# A minibinder against a thioredoxin family protein from Fulvivirga

The target was a thioredoxin family protein from Fulvivirga.

Target sequence: MEKKIVSDEEFEKVINAHDKVMVKFSADWCGVCKRFAPIYNRLAAEEKYGHINFVEVSAEQAPKTRLKAGVYSLPFFATFEKGALKDKVTSDNKEKVIALLEEL

Starting binder: QTAAEEMARHERRASRLADEMGLPEEIKPQAQSLFLDFKLFLQKNGLDDLSEEQEDKIFKKAMKMALQGVSLSEAARRVLAAQ

All structures and binding effects described here were computed, not measured.

## The second helix and the loop from Gly70 to Leu74

The first step changed the binder's lysine 39 to methionine and leucine 40 to glycine. Both lay in its second helix against the target's Tyr72, and Leu40 also touched Ser73 and Leu74. With these substitutions, predicted affinity fell sharply. No reliable pose emerged. Glycine removes a packing side chain and tends to loosen helices, although methionine may have shared the blame. The starting design remained the baseline.

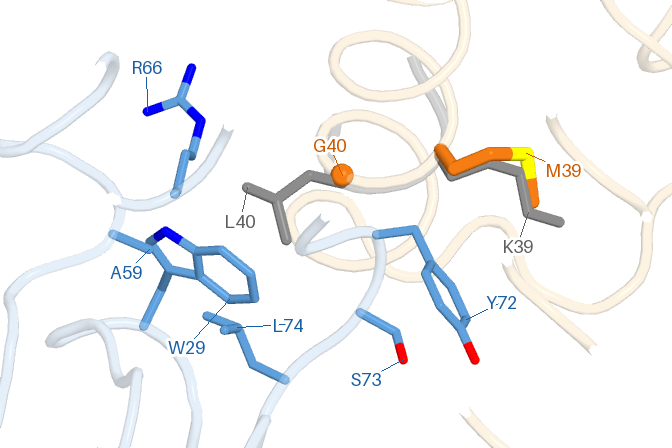
Leucine 40 to glycine and lysine 39 to methionine, overlaid on the baseline pose near target Tyr72, Ser73 and Leu74, with old side chains gray, new ones orange and target residues blue. Dashes in these pictures mark polar contacts in a single prediction; only those that persist from model to model count as bonds in the text.

The binder's leucine 36, which rested on the target's Gly70, was next changed to tryptophan. The modelled interaction suffered badly. Trp36 reached Leu67, Gly70, Val71 and Tyr72, but the binder's Ser33 lost contact with Leu67. The large ring may have propped the helix away from the target, despite its wider reach.

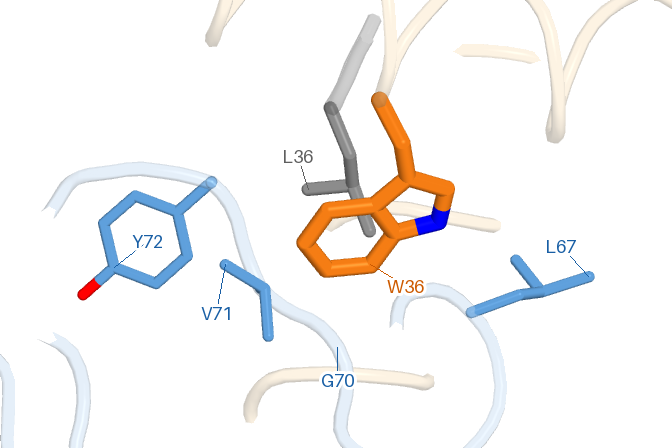
Leucine 36 to tryptophan, with target Leu67, Gly70, Val71 and Tyr72.

## The charged contacts at Glu60 and Arg66

The binder's Lys44 lay against the target's Trp29 and formed a salt bridge with Glu60. The variant changing lysine 44 to methionine probably bound less strongly, by the prediction. Met44 kept the Trp29 contact but lost the bridge, suggesting that lysine's charge contributed alongside its hydrocarbon stem.

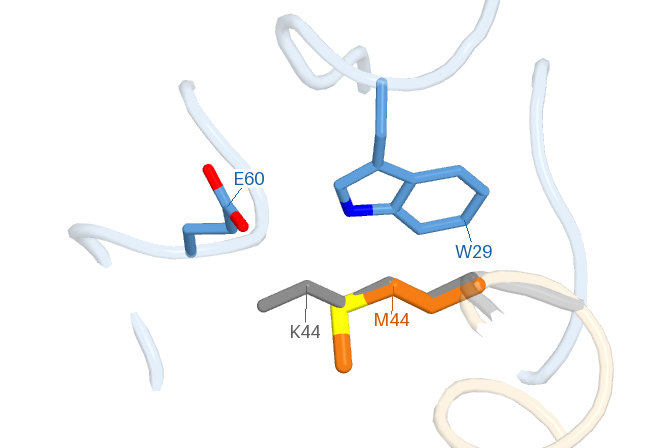
Lysine 44 to methionine, with target Trp29 and Glu60.

Another step changed lysine 44 to tyrosine, at the same site by Trp29 and Glu60. Computed affinity turned out far lower, and the binder could not be placed with confidence. Tyrosine lacks the charge, as methionine does, and its rigid ring was probably harder to accommodate.

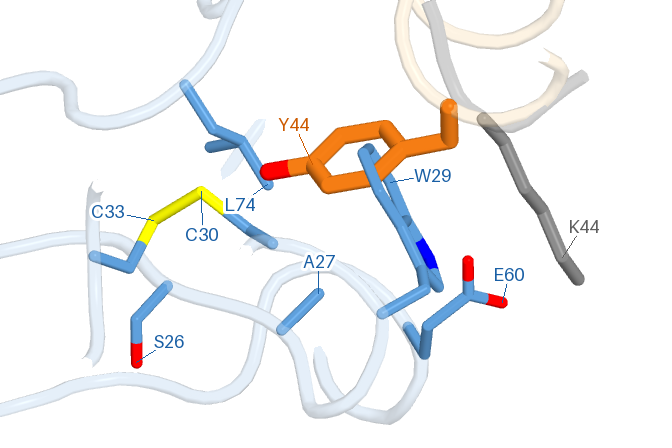
Lysine 44 to tyrosine, overlaid on the baseline pose near target Trp29, Glu60 and Leu74.

Further up the helix, the binder's aspartate 37, paired with the target's Arg66, was changed to tryptophan. Incorporating it greatly reduced predicted affinity. Trp37 only grazed Arg66, and the binder's Ala3 lost its contact with Val89. The ring apparently offered little in exchange for the salt bridge.

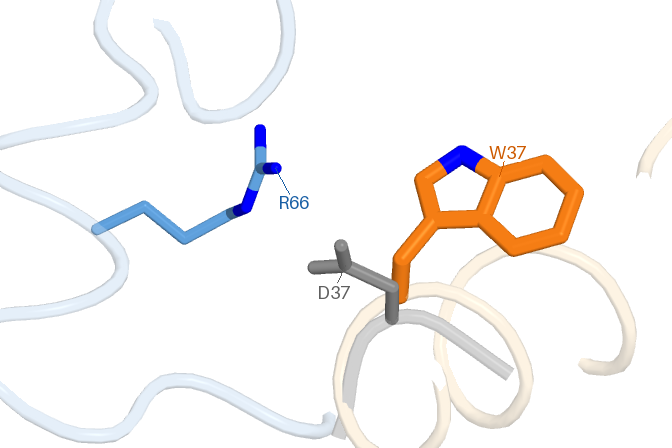
Aspartate 37 to tryptophan, with target Arg66.

## The site between Trp29 and Leu74

The binder's Gln43 fitted against the target's Trp29, Ser73 and Leu74 and hydrogen-bonded to the Leu74 backbone. One step changed glutamine 43 to tyrosine and, in the first helix, methionine 7 to histidine, where methionine had touched Gly70. With both made, modelled binding was severely compromised. The pose became uncertain. Tyrosine could hardly reproduce the geometry of glutamine's hydrogen bond, though this step did not separate the substitutions.

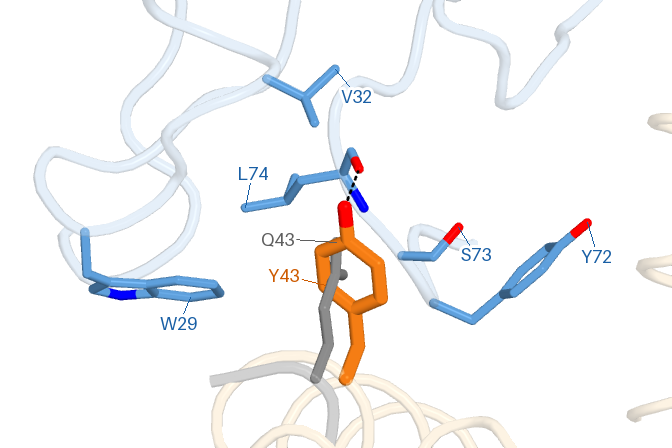
Glutamine 43 to tyrosine, with target Trp29, Tyr72, Ser73 and Leu74.

Glutamine 43 to tyrosine was then paired with leucine 36 to valine, the position over Gly70. When the binder carried these two, its predicted affinity dropped steeply. Again there was no trustworthy pose. The shared tyrosine was the natural suspect, but valine is shorter than leucine and less suited to a helix.

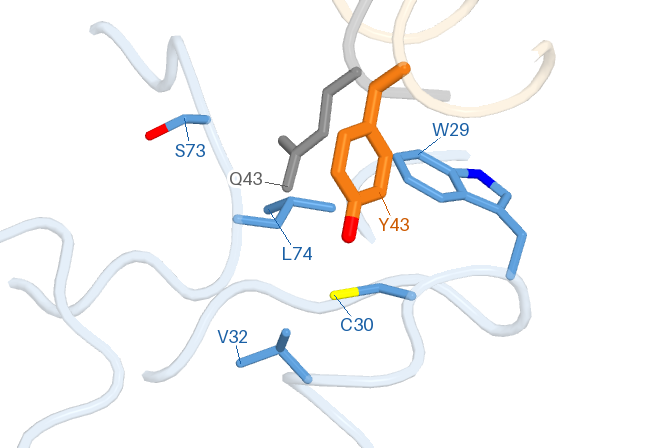
Glutamine 43 to tyrosine, with target Trp29, Val32, Ser73 and Leu74.

Changing glutamine 43 to leucine put a nonpolar side chain of similar size in place of the Leu74 hydrogen-bonding partner. The computed interaction suffered heavily. Leu43 still touched Trp29, Ser73 and Leu74, and the binder's Lys44 gained packing against Glu60, but the backbone bond was gone. So were the binder's Glu6 hydrogen bond to Tyr72 and the contacts of Ser33 with Leu67 and Leu40 with Leu74. Glutamine's amide seemed to help set the position of the whole binder.

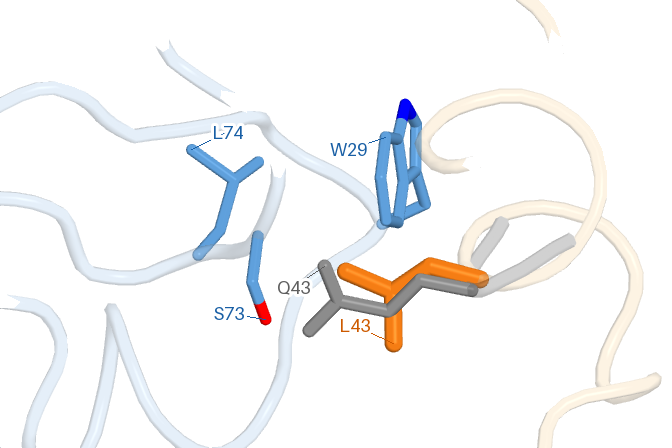
Glutamine 43 to leucine, with target Trp29, Ser73 and Leu74.

## The first helix, Tyr72 and Lys88

The binder's histidine 10, which leaned on the target's Tyr72, was changed to tyrosine. This variant was predicted to bind more strongly. Tyr10 kept the contact, and the binder's Leu36 now reached Tyr72 too. The larger aromatic ring may have enclosed that side chain more snugly. The variant became the baseline.

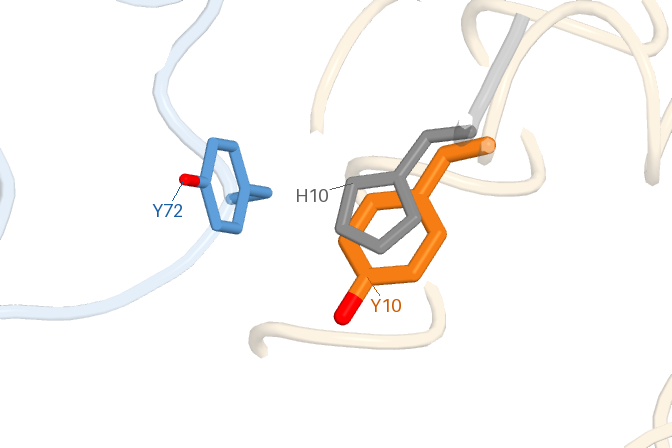
Histidine 10 to tyrosine, with target Tyr72.

The following step changed methionine 7 to histidine and glutamine 54 to glutamate. In this baseline Met7 touched the target's Gly70 and Lys88, while Gln54, in the third helix, had no persistent target contact. Modelled affinity turned out higher. His7 hydrogen-bonded to Lys88, Glu54 stayed clear of the target, and Leu36 lost its Tyr72 contact. An unprotonated histidine nitrogen can accept a bond from lysine, a plausible source of the gain, but an indirect effect of Glu54 could not be excluded. Both substitutions entered the baseline. The result also cast further suspicion on Tyr43 in the earlier pairing with His7.

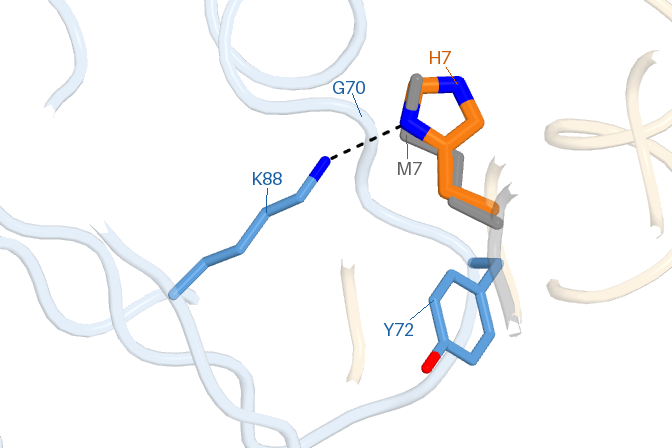
Methionine 7 to histidine, with target Gly70, Tyr72 and Lys88.

Histidine 7 to tyrosine was then combined with lysine 44 to methionine, replacing the binder's partners for Lys88 and for Trp29 and Glu60. Incorporating the pair cut predicted affinity drastically. No dependable pose was found. Methionine alone had cost less on the starting design, so disturbing both polar contacts may have compounded the loss.

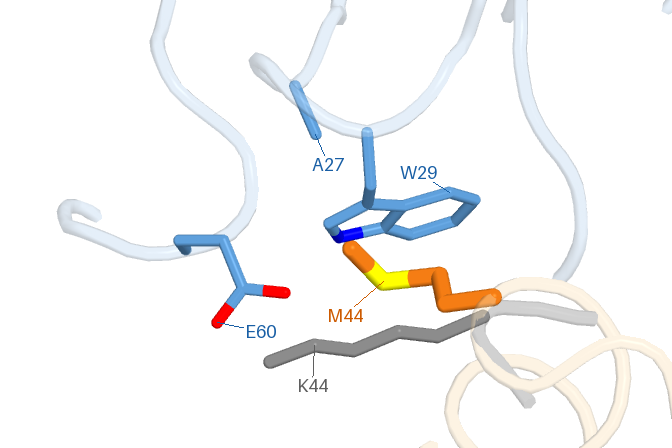
Lysine 44 to methionine, overlaid on the baseline pose near target Ala27, Trp29 and Glu60.

## The middle of the second helix

Glutamine 43 to leucine was repeated on the current baseline, where Gln43 still bonded to the target's Leu74 backbone. Binding was predicted to be compromised, though less than before. Leu43 retained the packing without the hydrogen bond, and the binder's Leu40 again slipped off Leu74. Nonpolar contact alone appeared insufficient on either background.

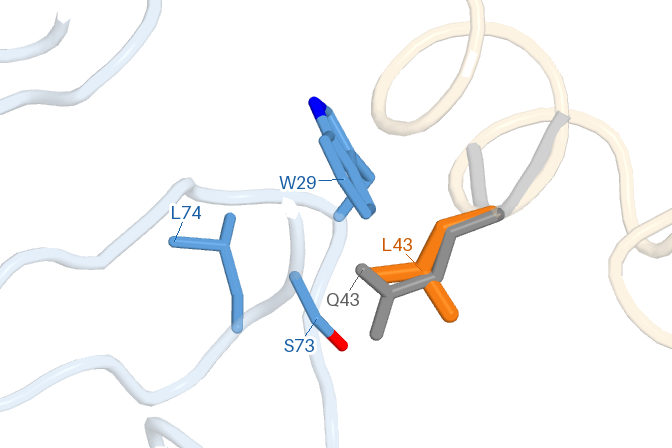
Glutamine 43 to leucine, with target Trp29, Ser73 and Leu74.

The binder's leucine 40, by now touching the target's Val71, Tyr72, Ser73 and Leu74, was changed to lysine. With lysine there, computed affinity plunged. The binder had no well-defined placement, plausibly because burying a charge against this loop, close to the target's Arg66, was costly.

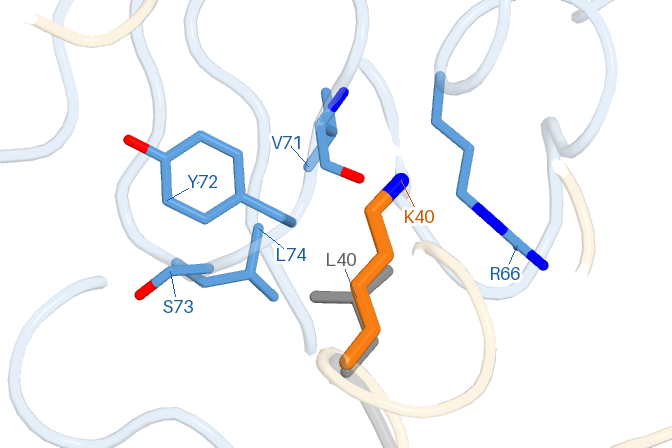
Leucine 40 to lysine, overlaid on the baseline pose near target Arg66 and Val71 to Leu74.

Lysine 39 to phenylalanine and glutamine 43 to methionine came together, altering the binder's contacts with Tyr72 and with Trp29, Ser73 and Leu74. The predicted interaction suffered greatly, and the pose could not be trusted. Methionine has no amide for the backbone bond, and phenylalanine may have crowded Tyr72, but their separate effects remained unknown.

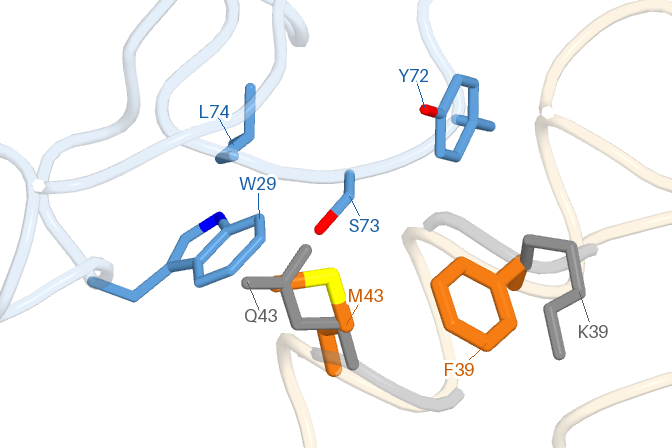
Glutamine 43 to methionine and lysine 39 to phenylalanine, with target Trp29, Tyr72, Ser73 and Leu74.

## The edge and center of the Tyr72 patch

In the binder's N-terminal loop, threonine 2, which just brushed the target's Tyr72, was changed to isoleucine. The variant was expected to bind less strongly. Ile2 made equally marginal contact, and the binder's Glu6 regained its hydrogen bond to Tyr72. These contacts did not explain the decline.

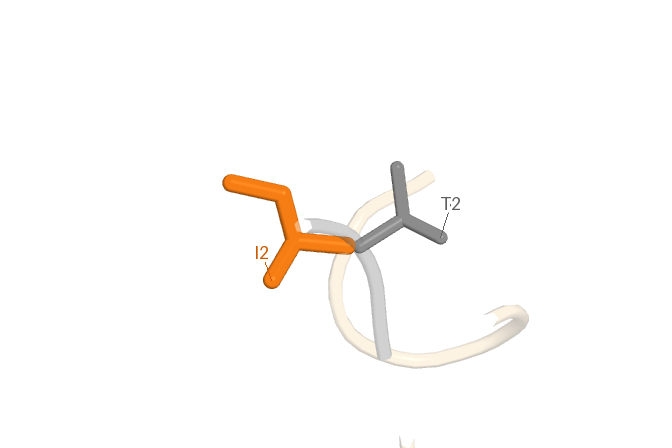
Threonine 2 to isoleucine, with no target residue close enough to be drawn.

Leucine 40 to tyrosine and glutamine 43 to lysine replaced the binder residues covering Val71 to Leu74 and Trp29. Predicted affinity turned out much lower. No convincing pose remained. Tyrosine may have been too bulky and lysine a poor stand-in for a neutral amide, though neither was tested alone.

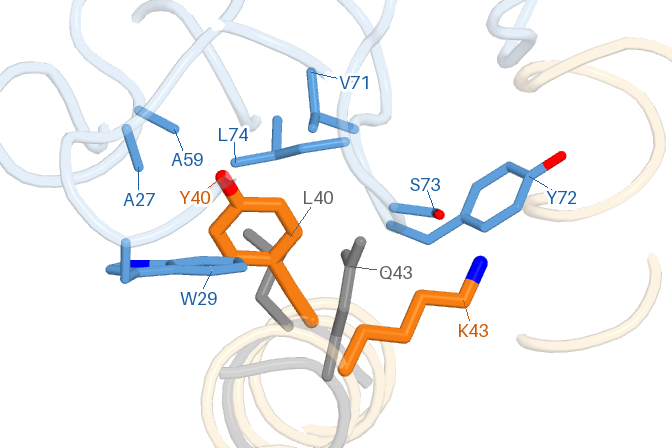
Leucine 40 to tyrosine and glutamine 43 to lysine, overlaid on the baseline pose near target Trp29 and Val71 to Leu74.

## The interface as a whole

The best design carried histidine 10 to tyrosine, methionine 7 to histidine and glutamine 54 to glutamate. It was predicted to bind far better than the starting design, with a confidently modelled interface.

Final binder: QTAAEEHARYERRASRLADEMGLPEEIKPQAQSLFLDFKLFLQKNGLDDLSEEEEDKIFKKAMKMALQGVSLSEAARRVLAAQ

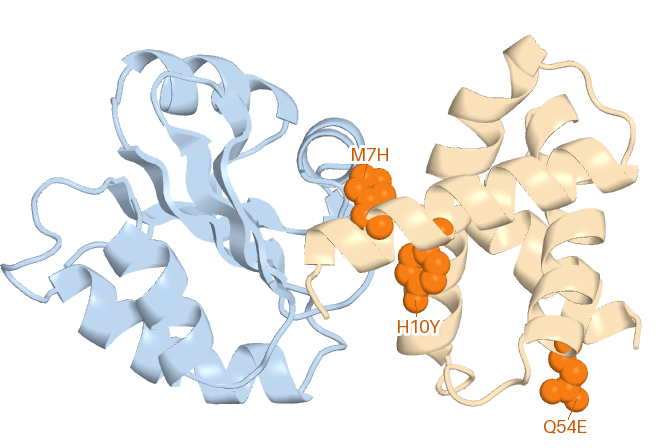
The whole final complex, with the target pale blue, the binder pale orange and the side chains that differ from the start as orange spheres.

On the binder's second helix, the predictions favored a medium-sized nonpolar side chain, leucine, at both 36 and 40, against the target's loop from Gly70 to Leu74. They favored an amide at 43 for the Leu74 backbone, an acid at 37 for Arg66, and lysine at 44 for Trp29 and Glu60. Lys39 lay against Tyr72, but was never changed alone.

On the first helix, they favored tyrosine at 10 against Tyr72 and, with Glu54 present, histidine at 7 toward Lys88. The small Ala3, never varied, nestled among Tyr72, Phe76, Lys88 and Val89.

The substitutions to avoid, by these predictions, were large rings along the second helix, a charge at 40, and any that gave up the backbone hydrogen bond or either salt bridge for nonpolar packing.